Varying a minibinder against S-(hydroxymethyl)glutathione synthase

The starting design is a 75-residue, three-helix minibinder that lays its first and third helices against S-(hydroxymethyl)glutathione synthase from Gammaproteobacteria. Every structure and every effect on binding described here comes from computation, not experiment.

Target sequence: MTEIANGSCNCGSVNFRISVIPEDVYICHCSICRKATGGGGIAVTVIANESFEWGSGQDHIKIWRKPNHDWQTSFCSECGSSLPGKNDDKAMYVPVSLLDTGFERLKVKQHLFLDSKAVWEEVDENSSA

Starting binder: GSSEEVEEIMRRVNEMQRQLHYIRQLVRRAEQGDEEAAREAERQIELLTAYLKRNKGRFAGHAQNELELLRRRLQ

This is the structural model for those sequences.
Amino acid sequence: MTEIANGSCNCGSVNFRISVIPEDVYICHCSICRKATGGGGIAVTVIANESFEWGSGQDHIKIWRKPNHDWQTSFCSECGSSLPGKNDDKAMYVPVSLLDTGFERLKVKQHLFLDSKAVWEEVDENSSA
Amino acid sequence: GSSEEVEEIMRRVNEMQRQLHYIRQLVRRAEQGDEEAAREAERQIELLTAYLKRNKGRFAGHAQNELELLRRRLQ
């Protein structure tokens, strides 16, 4: 049985699908994730490239590359939503809040760069219970 | 389930996090006047910088940014 998850940006222009149901959520608390979202970080899943497929709206994807860093952000030019992007040659990172379907199994597996969390944020490391 | 590729990515992220945590502790001690901690922090920053150049990817970029912030605190 083949199951898929579907996702889109806030305005709906950019959409994608994942050919496996994602389960593991990684919450990154690092300073550039906080600047990219304006919040406490970003919650993502990591998906092998062969399981990820863009649907439509790719011409709305904008990329900003941080100078002299191995970091870039992808966002929708119409609505500003953080979008999926390459992690490396083998995998994509996917903001899990973009999922419209297939999100029911998502569970926080790990907090990343927690030492860099926002001073105003309270994190319950036992939230998976 | 996670693929083998994802598991390798996360192993490398965990290593970067451990090294950043250690460096952050050294930097805090250096800010309190511990000169030996300051020298060790400089050495460890150089080692992690080299590691990140060999292990590129998005999470290495996150670690690189955090390391740059720590280096500024030593100055």

Helix 1 runs across the target's V46, Y26, L112 and F113 toward D115. Helix 3 meets the target's W71, N87 and Y93 and continues past C30 and S31. Each variant is made from the running best, initially this design, and compared with it.

The first variant is V6A/N65D. Binder V6, in helix 1, rests on target V46, while N65, in helix 3, hydrogen-bonds to target S31 and touches I32. It scores about level with the start, which stays. Both new residues keep those contacts, suggesting some tolerance at these positions.

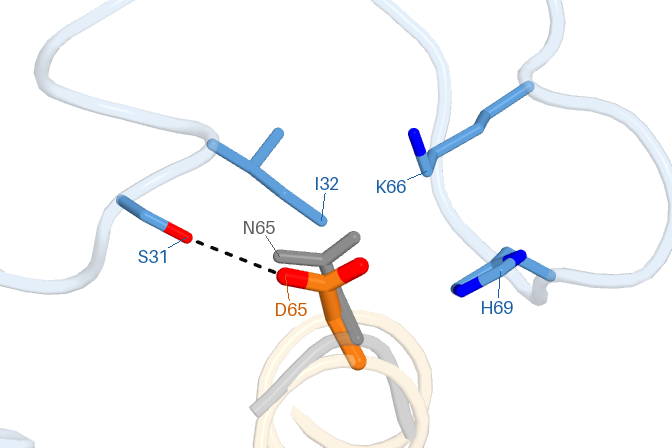
N65D near target S31 and I32, with the old side chain gray, the new one orange and target residues blue. Each close-up shows one of several predicted models, with close polar atoms joined by dashes; the discussion ignores those that don't recur across predictions.

Q17H/R58K alters both contacting helices. Q17 lies against target L112 and F113, and R58 against target W71, N87 and Y93. By the model, this variant is less likely to bind. The replacements keep those partners, and although binder M10 slips off target L112, the contacts offer no clear explanation.

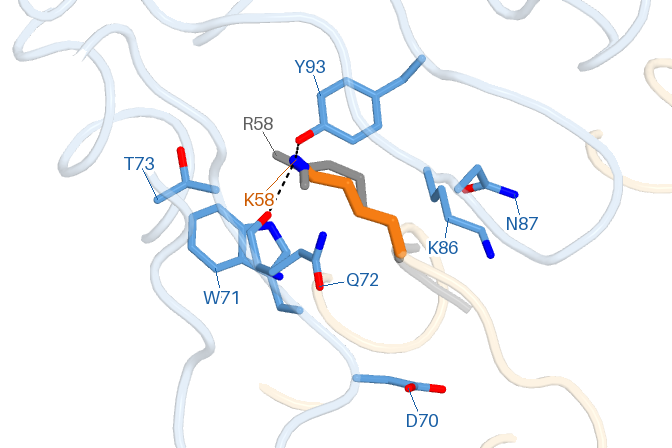
R58K among target W71, Q72, N87 and Y93.

In E5T/Q64N/E66D, E5 touches target K90 near the like-charged E50, Q64 hydrogen-bonds to the target backbone at N68 and D70, and E66 bonds to target S31 and S116. The score hardly moves, and nothing is kept. N64 nearly loses touch and D66 holds only target S116, but T5 removes the charge repulsion, which may offset those losses.

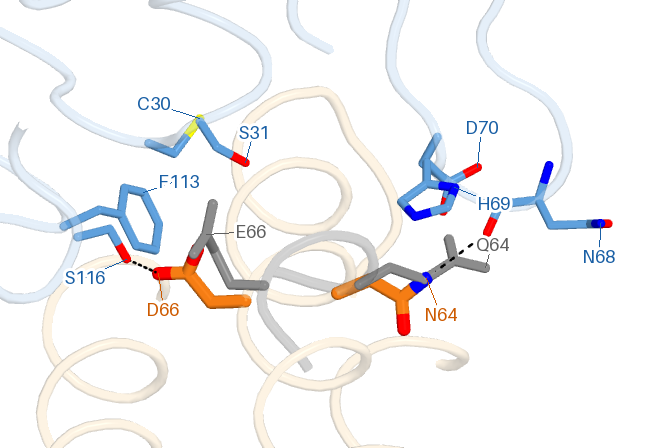
E66D and Q64N, with target S31, N68, H69 and S116.

G57H/F59T/H62W covers the start of helix 3 and the loop before it. G57 grazes the target, F59 presses on its N87 and L112, and H62 sits among its C28, C30, W71 and F113. The variant scores far below the running best. H57 adds little, T59 trades its partners for target F113, and W62 loses target C28 and W71 while reaching I32 and S116. Lost aromatic packing at 59 and crowding at 62 are both plausible causes.

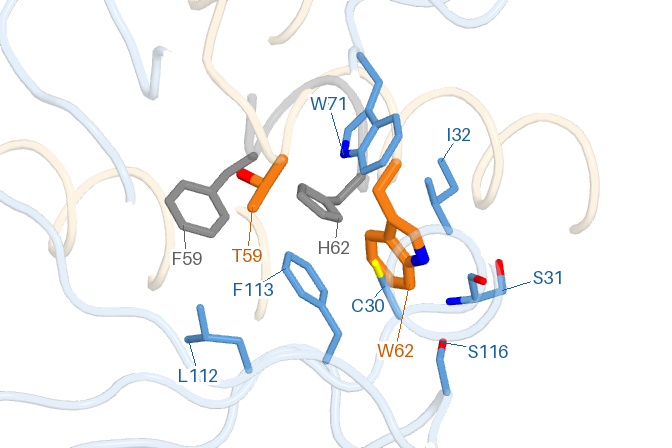
H62W and F59T beside target C30, W71, L112 and F113.

Next comes V6W/M10V/Q64T, where V6 touches target V46, M10 spans target Y26 and L112, and Q64 leans on target H69. Binding is less likely, by the model. W6 keeps its partner, but V10 reaches only Y26 and T64 gives up the bonds to the target backbone. The shorter side chains may be responsible, though the bulky tryptophan cannot be excluded.

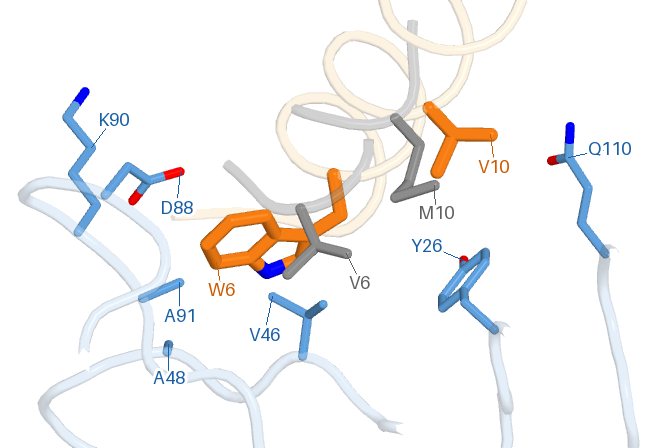
V6W and M10V near target V46 and Y26.

H62A trims the helix 3 histidine that nestles against target C28, C30 and F113 and hydrogen-bonds to W71. It scores above the start and becomes the running best. Alanine still touches target C30, W71 and F113, without the hydrogen bond. Because this substitution stands alone, it earns the credit: perhaps fitting a polar ring into this spot costs more than its bond repays.

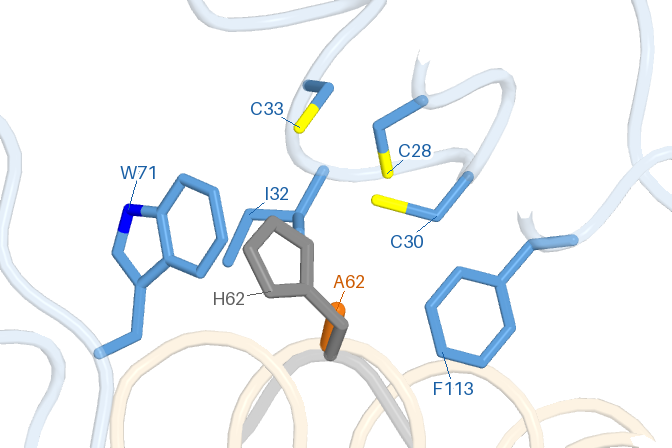
H62A amid target C28, C30, W71 and F113.

L52M changes a helix 2 residue that has no lasting contact with the target. The variant scores much like the running best and is set aside. Methionine makes no steady contact either, as might be expected of a mild hydrophobic swap outside the interface.

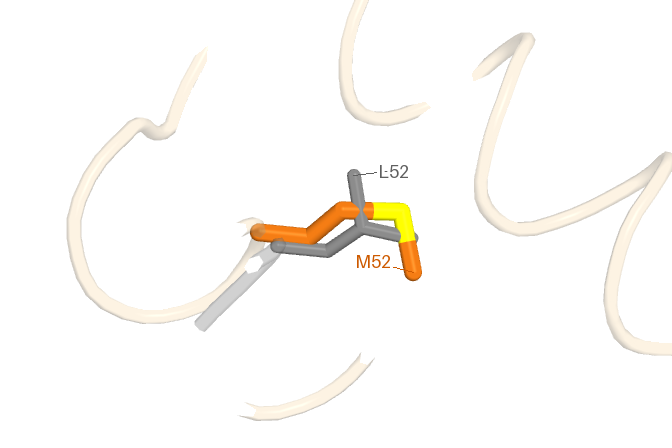
L52M, with no target residue close enough to be drawn.

E5Q/M10V/N14S falls entirely in helix 1, where E5 meets target K90, M10 covers target Y26 and L112, and N14 hydrogen-bonds to target Q110. It scores below the running best. Q5 and S14 only brush the target, and V10 again misses L112. M10V has now appeared in two losing variants, which suggests that reach matters here, though neither isolates it.

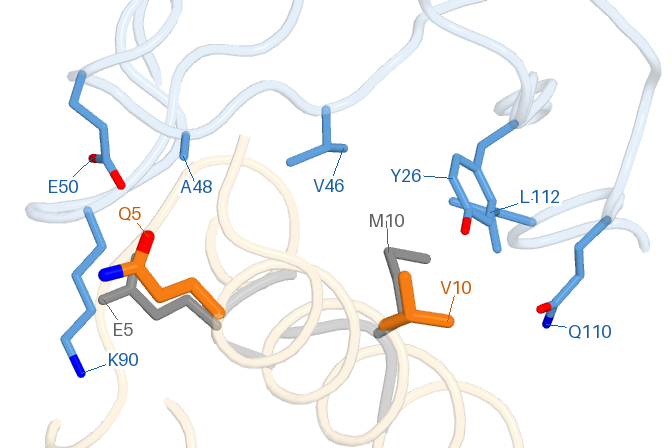
M10V and E5Q, with target Y26, E50, K90 and L112.

V13M/G61Y enlarges two residues: V13, on target L112 and F113, and G61, which skims target H69, D70 and W71 from helix 3. The model makes this variant less likely to bind. M13 keeps its partners and Y61 presses against target D70 and W71, but binder Q64 and E68 lose hydrogen bonds to target N68 and H69, respectively. The tyrosine may be wedging that loop away.

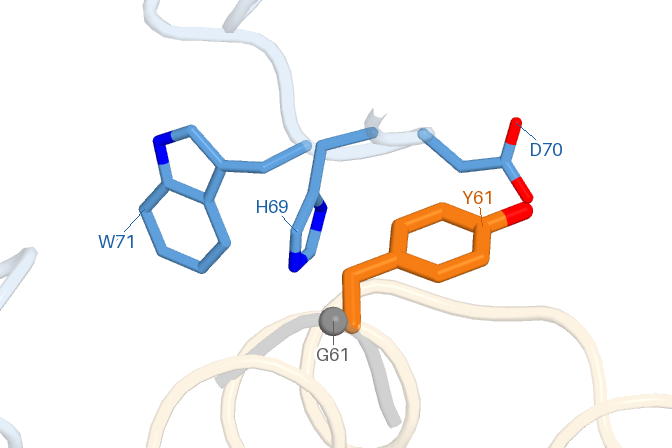
G61Y next to target H69, D70 and W71.

In R58M/A62Q, R58 lies on target W71 and N87 and hydrogen-bonds to Y93, while A62 touches target C30, W71 and F113. The pair scores below the running best. M58 stays in place but loses the bond to Y93, and Q62 exchanges W71 for target C28 and C33. That lost bond, or the return of polar bulk at 62, could account for the drop.

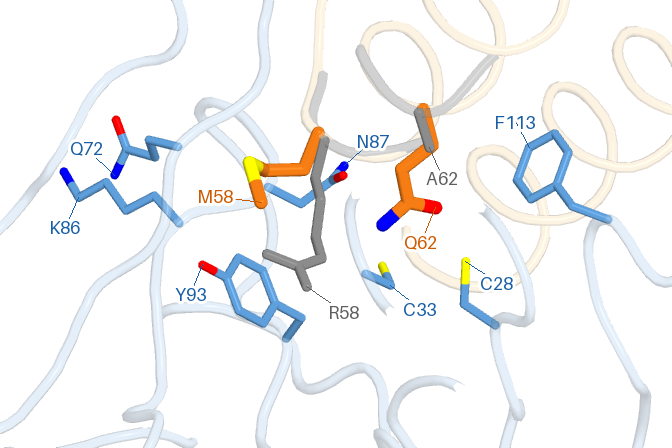
R58M and A62Q near target C28, C33, N87 and Y93.

K56R/R58W replaces the loop lysine that forms a salt bridge with target D70 and the arginine lying on target W71, N87 and Y93. This variant is more likely to bind, by the model, and both substitutions join H62A in the running best. R56 preserves the salt bridge. W58 loses the bond to Y93 but adds packing against target C33 and Q72 and bonds to the Q72 backbone, while binder F59 gains target V44. The broad indole ring probably fills this site better, although R56 may contribute.

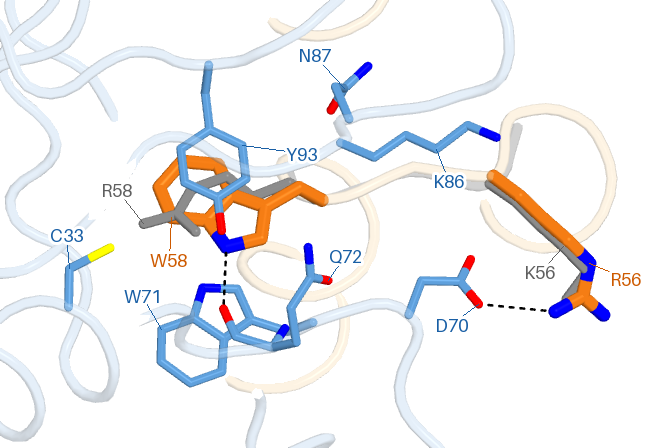
R58W and K56R, with target C33, D70, W71, Q72 and Y93.

R56K/W58K puts lysine at both positions, replacing the arginine paired with target D70 and the tryptophan set against target C33, W71 and Q72. It scores below the running best. K56 touches D70 without a salt bridge, and K58 bonds to target Y93 but loses C33 and Q72. A slender chain seems a poor stand-in for the ring, though the missing bridge may matter too.

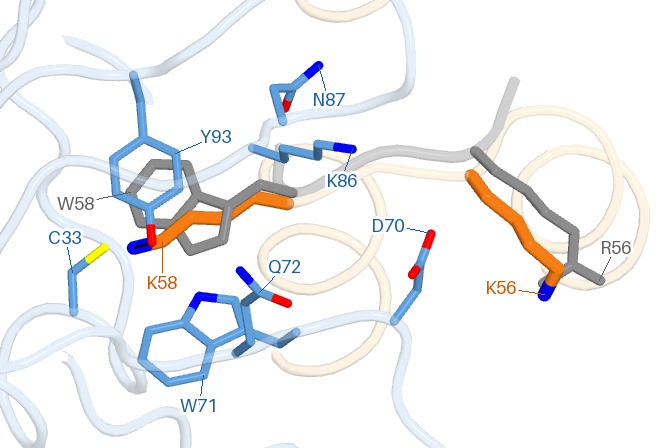
W58K and R56K beside target C33, D70, Q72 and Y93.

E5P/F59Y/G61L changes E5, close to target E50; F59, seated on target V44, V46, N87 and L112; and G61, just within reach of the target's H69 to W71. The result is far less likely to bind, by the model. P5 touches target K90 and L61 meets target D70 and W71, but Y59 scarcely makes contact. Its hydroxyl may not suit a largely hydrophobic patch. Bulk at 61 and a helix-disrupting proline are also suspects.

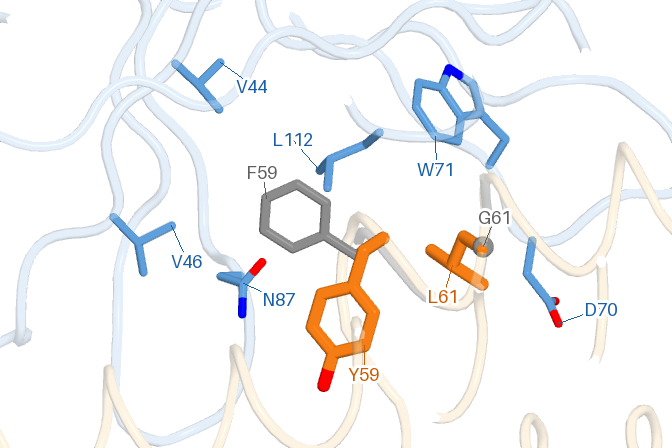
F59Y and G61L near target V44, V46, W71 and L112.

In S2T/R24K, S2 grazes the target from the binder's N-terminal loop, while R24, in helix 1, forms a salt bridge with target D115 and bonds to S116. The score is essentially unchanged, and the running best stays. T2 remains marginal, and K24 lies against D115 and bonds to its backbone, so the salt bridge appears dispensable.

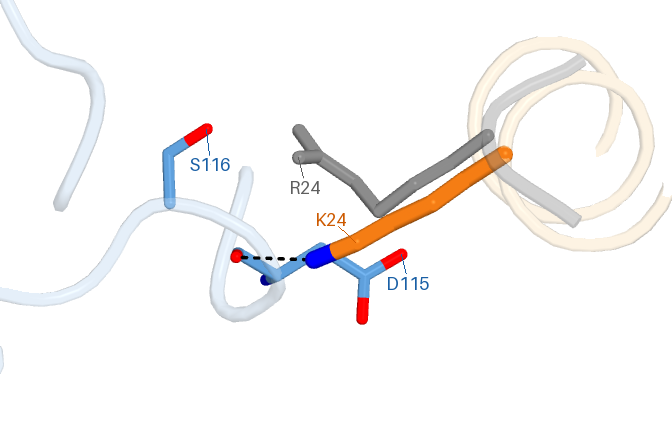
R24K beside target D115 and S116.

I9V/L20F alters two helix 1 residues: I9, at the fringe of target D88 and A91, and L20, resting on target F113. It scores on a par with the running best and is not kept. V9 stays peripheral and F20 keeps F113. Binder V6 gains target I47 and A48 while binder R24 loses its polar bonds and A62 leaves target C30, so gains and losses may cancel.

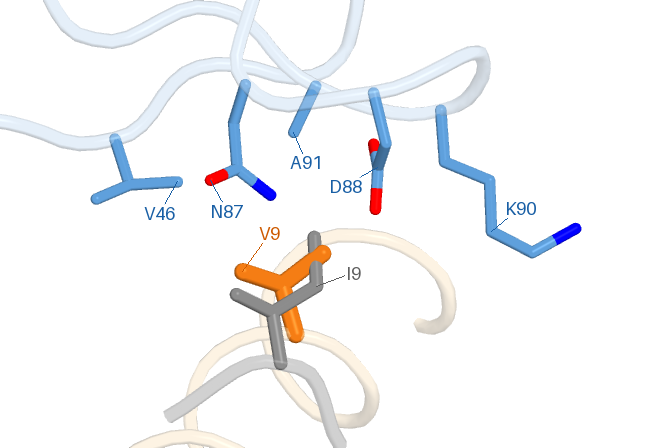
I9V near target V46, N87, D88 and A91.

I9V/R24N/I45M combines the same fringe substitution with changes to R24, the partner of target D115 and S116, and I45, a helix 2 residue with no steady target contact. It scores above the running best, and all three substitutions are carried forward. N24 simply rests on D115, V9 hardly touches the target, and M45 stays off the interface. Binder V6 gains target I47 and A48, and M10 shifts from target L112 to V46. Helix 1 may have settled differently, but the contacts single out no cause.

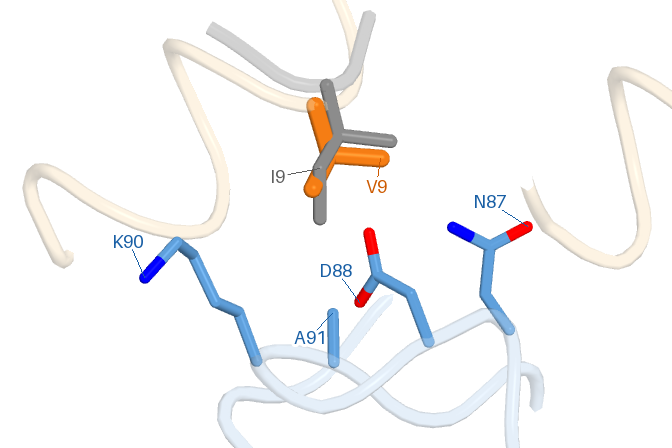
I9V with target N87, D88, K90 and A91.

The best design overall carries I9V/R24N/I45M/K56R/R58W/H62A. It scores far above the start, and its interface is predicted with confidence.

Final binder: GSSEEVEEVMRRVNEMQRQLHYINQLVRRAEQGDEEAAREAERQMELLTAYLKRNRGWFAGAAQNELELLRRRLQ

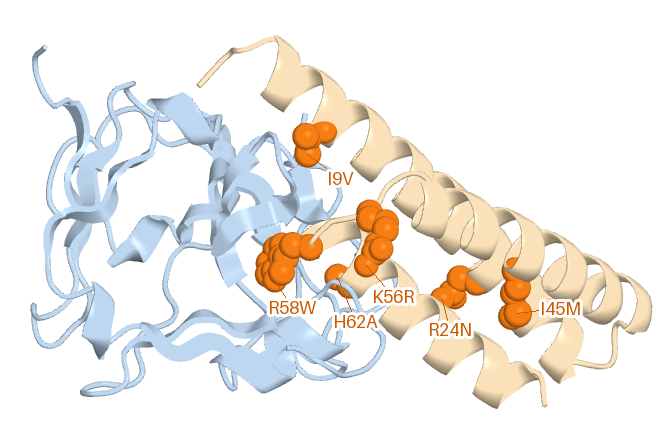
The final complex, with the target pale blue, the binder pale orange and side chains that differ from the start as orange spheres.

Against this target, the predictions favor two aromatic residues at the start of the binder's helix 3, with small ones a turn later. Tryptophan at 58 spreads over target C33, W71, N87 and Y93, and phenylalanine at 59 covers target V46 and L112. Nearby, arginine at 56 pairs with target D70. Alanine at 62 is the only gain traced to a single substitution, and glycine at 61 appears to leave useful room. Along helix 1, the favored design holds target V46, Y26, L112 and F113 with hydrophobic side chains at 6, 10, 13 and 20, including a long methionine at 10, and keeps the bond from N14 to target Q110.

The binder's polar positions 24 and 64 to 66 look more forgiving. The substitutions to avoid, all judged from combined variants, are valine at 10, lysine or methionine at 58, threonine or tyrosine at 59, and bulky side chains at 61 or 62.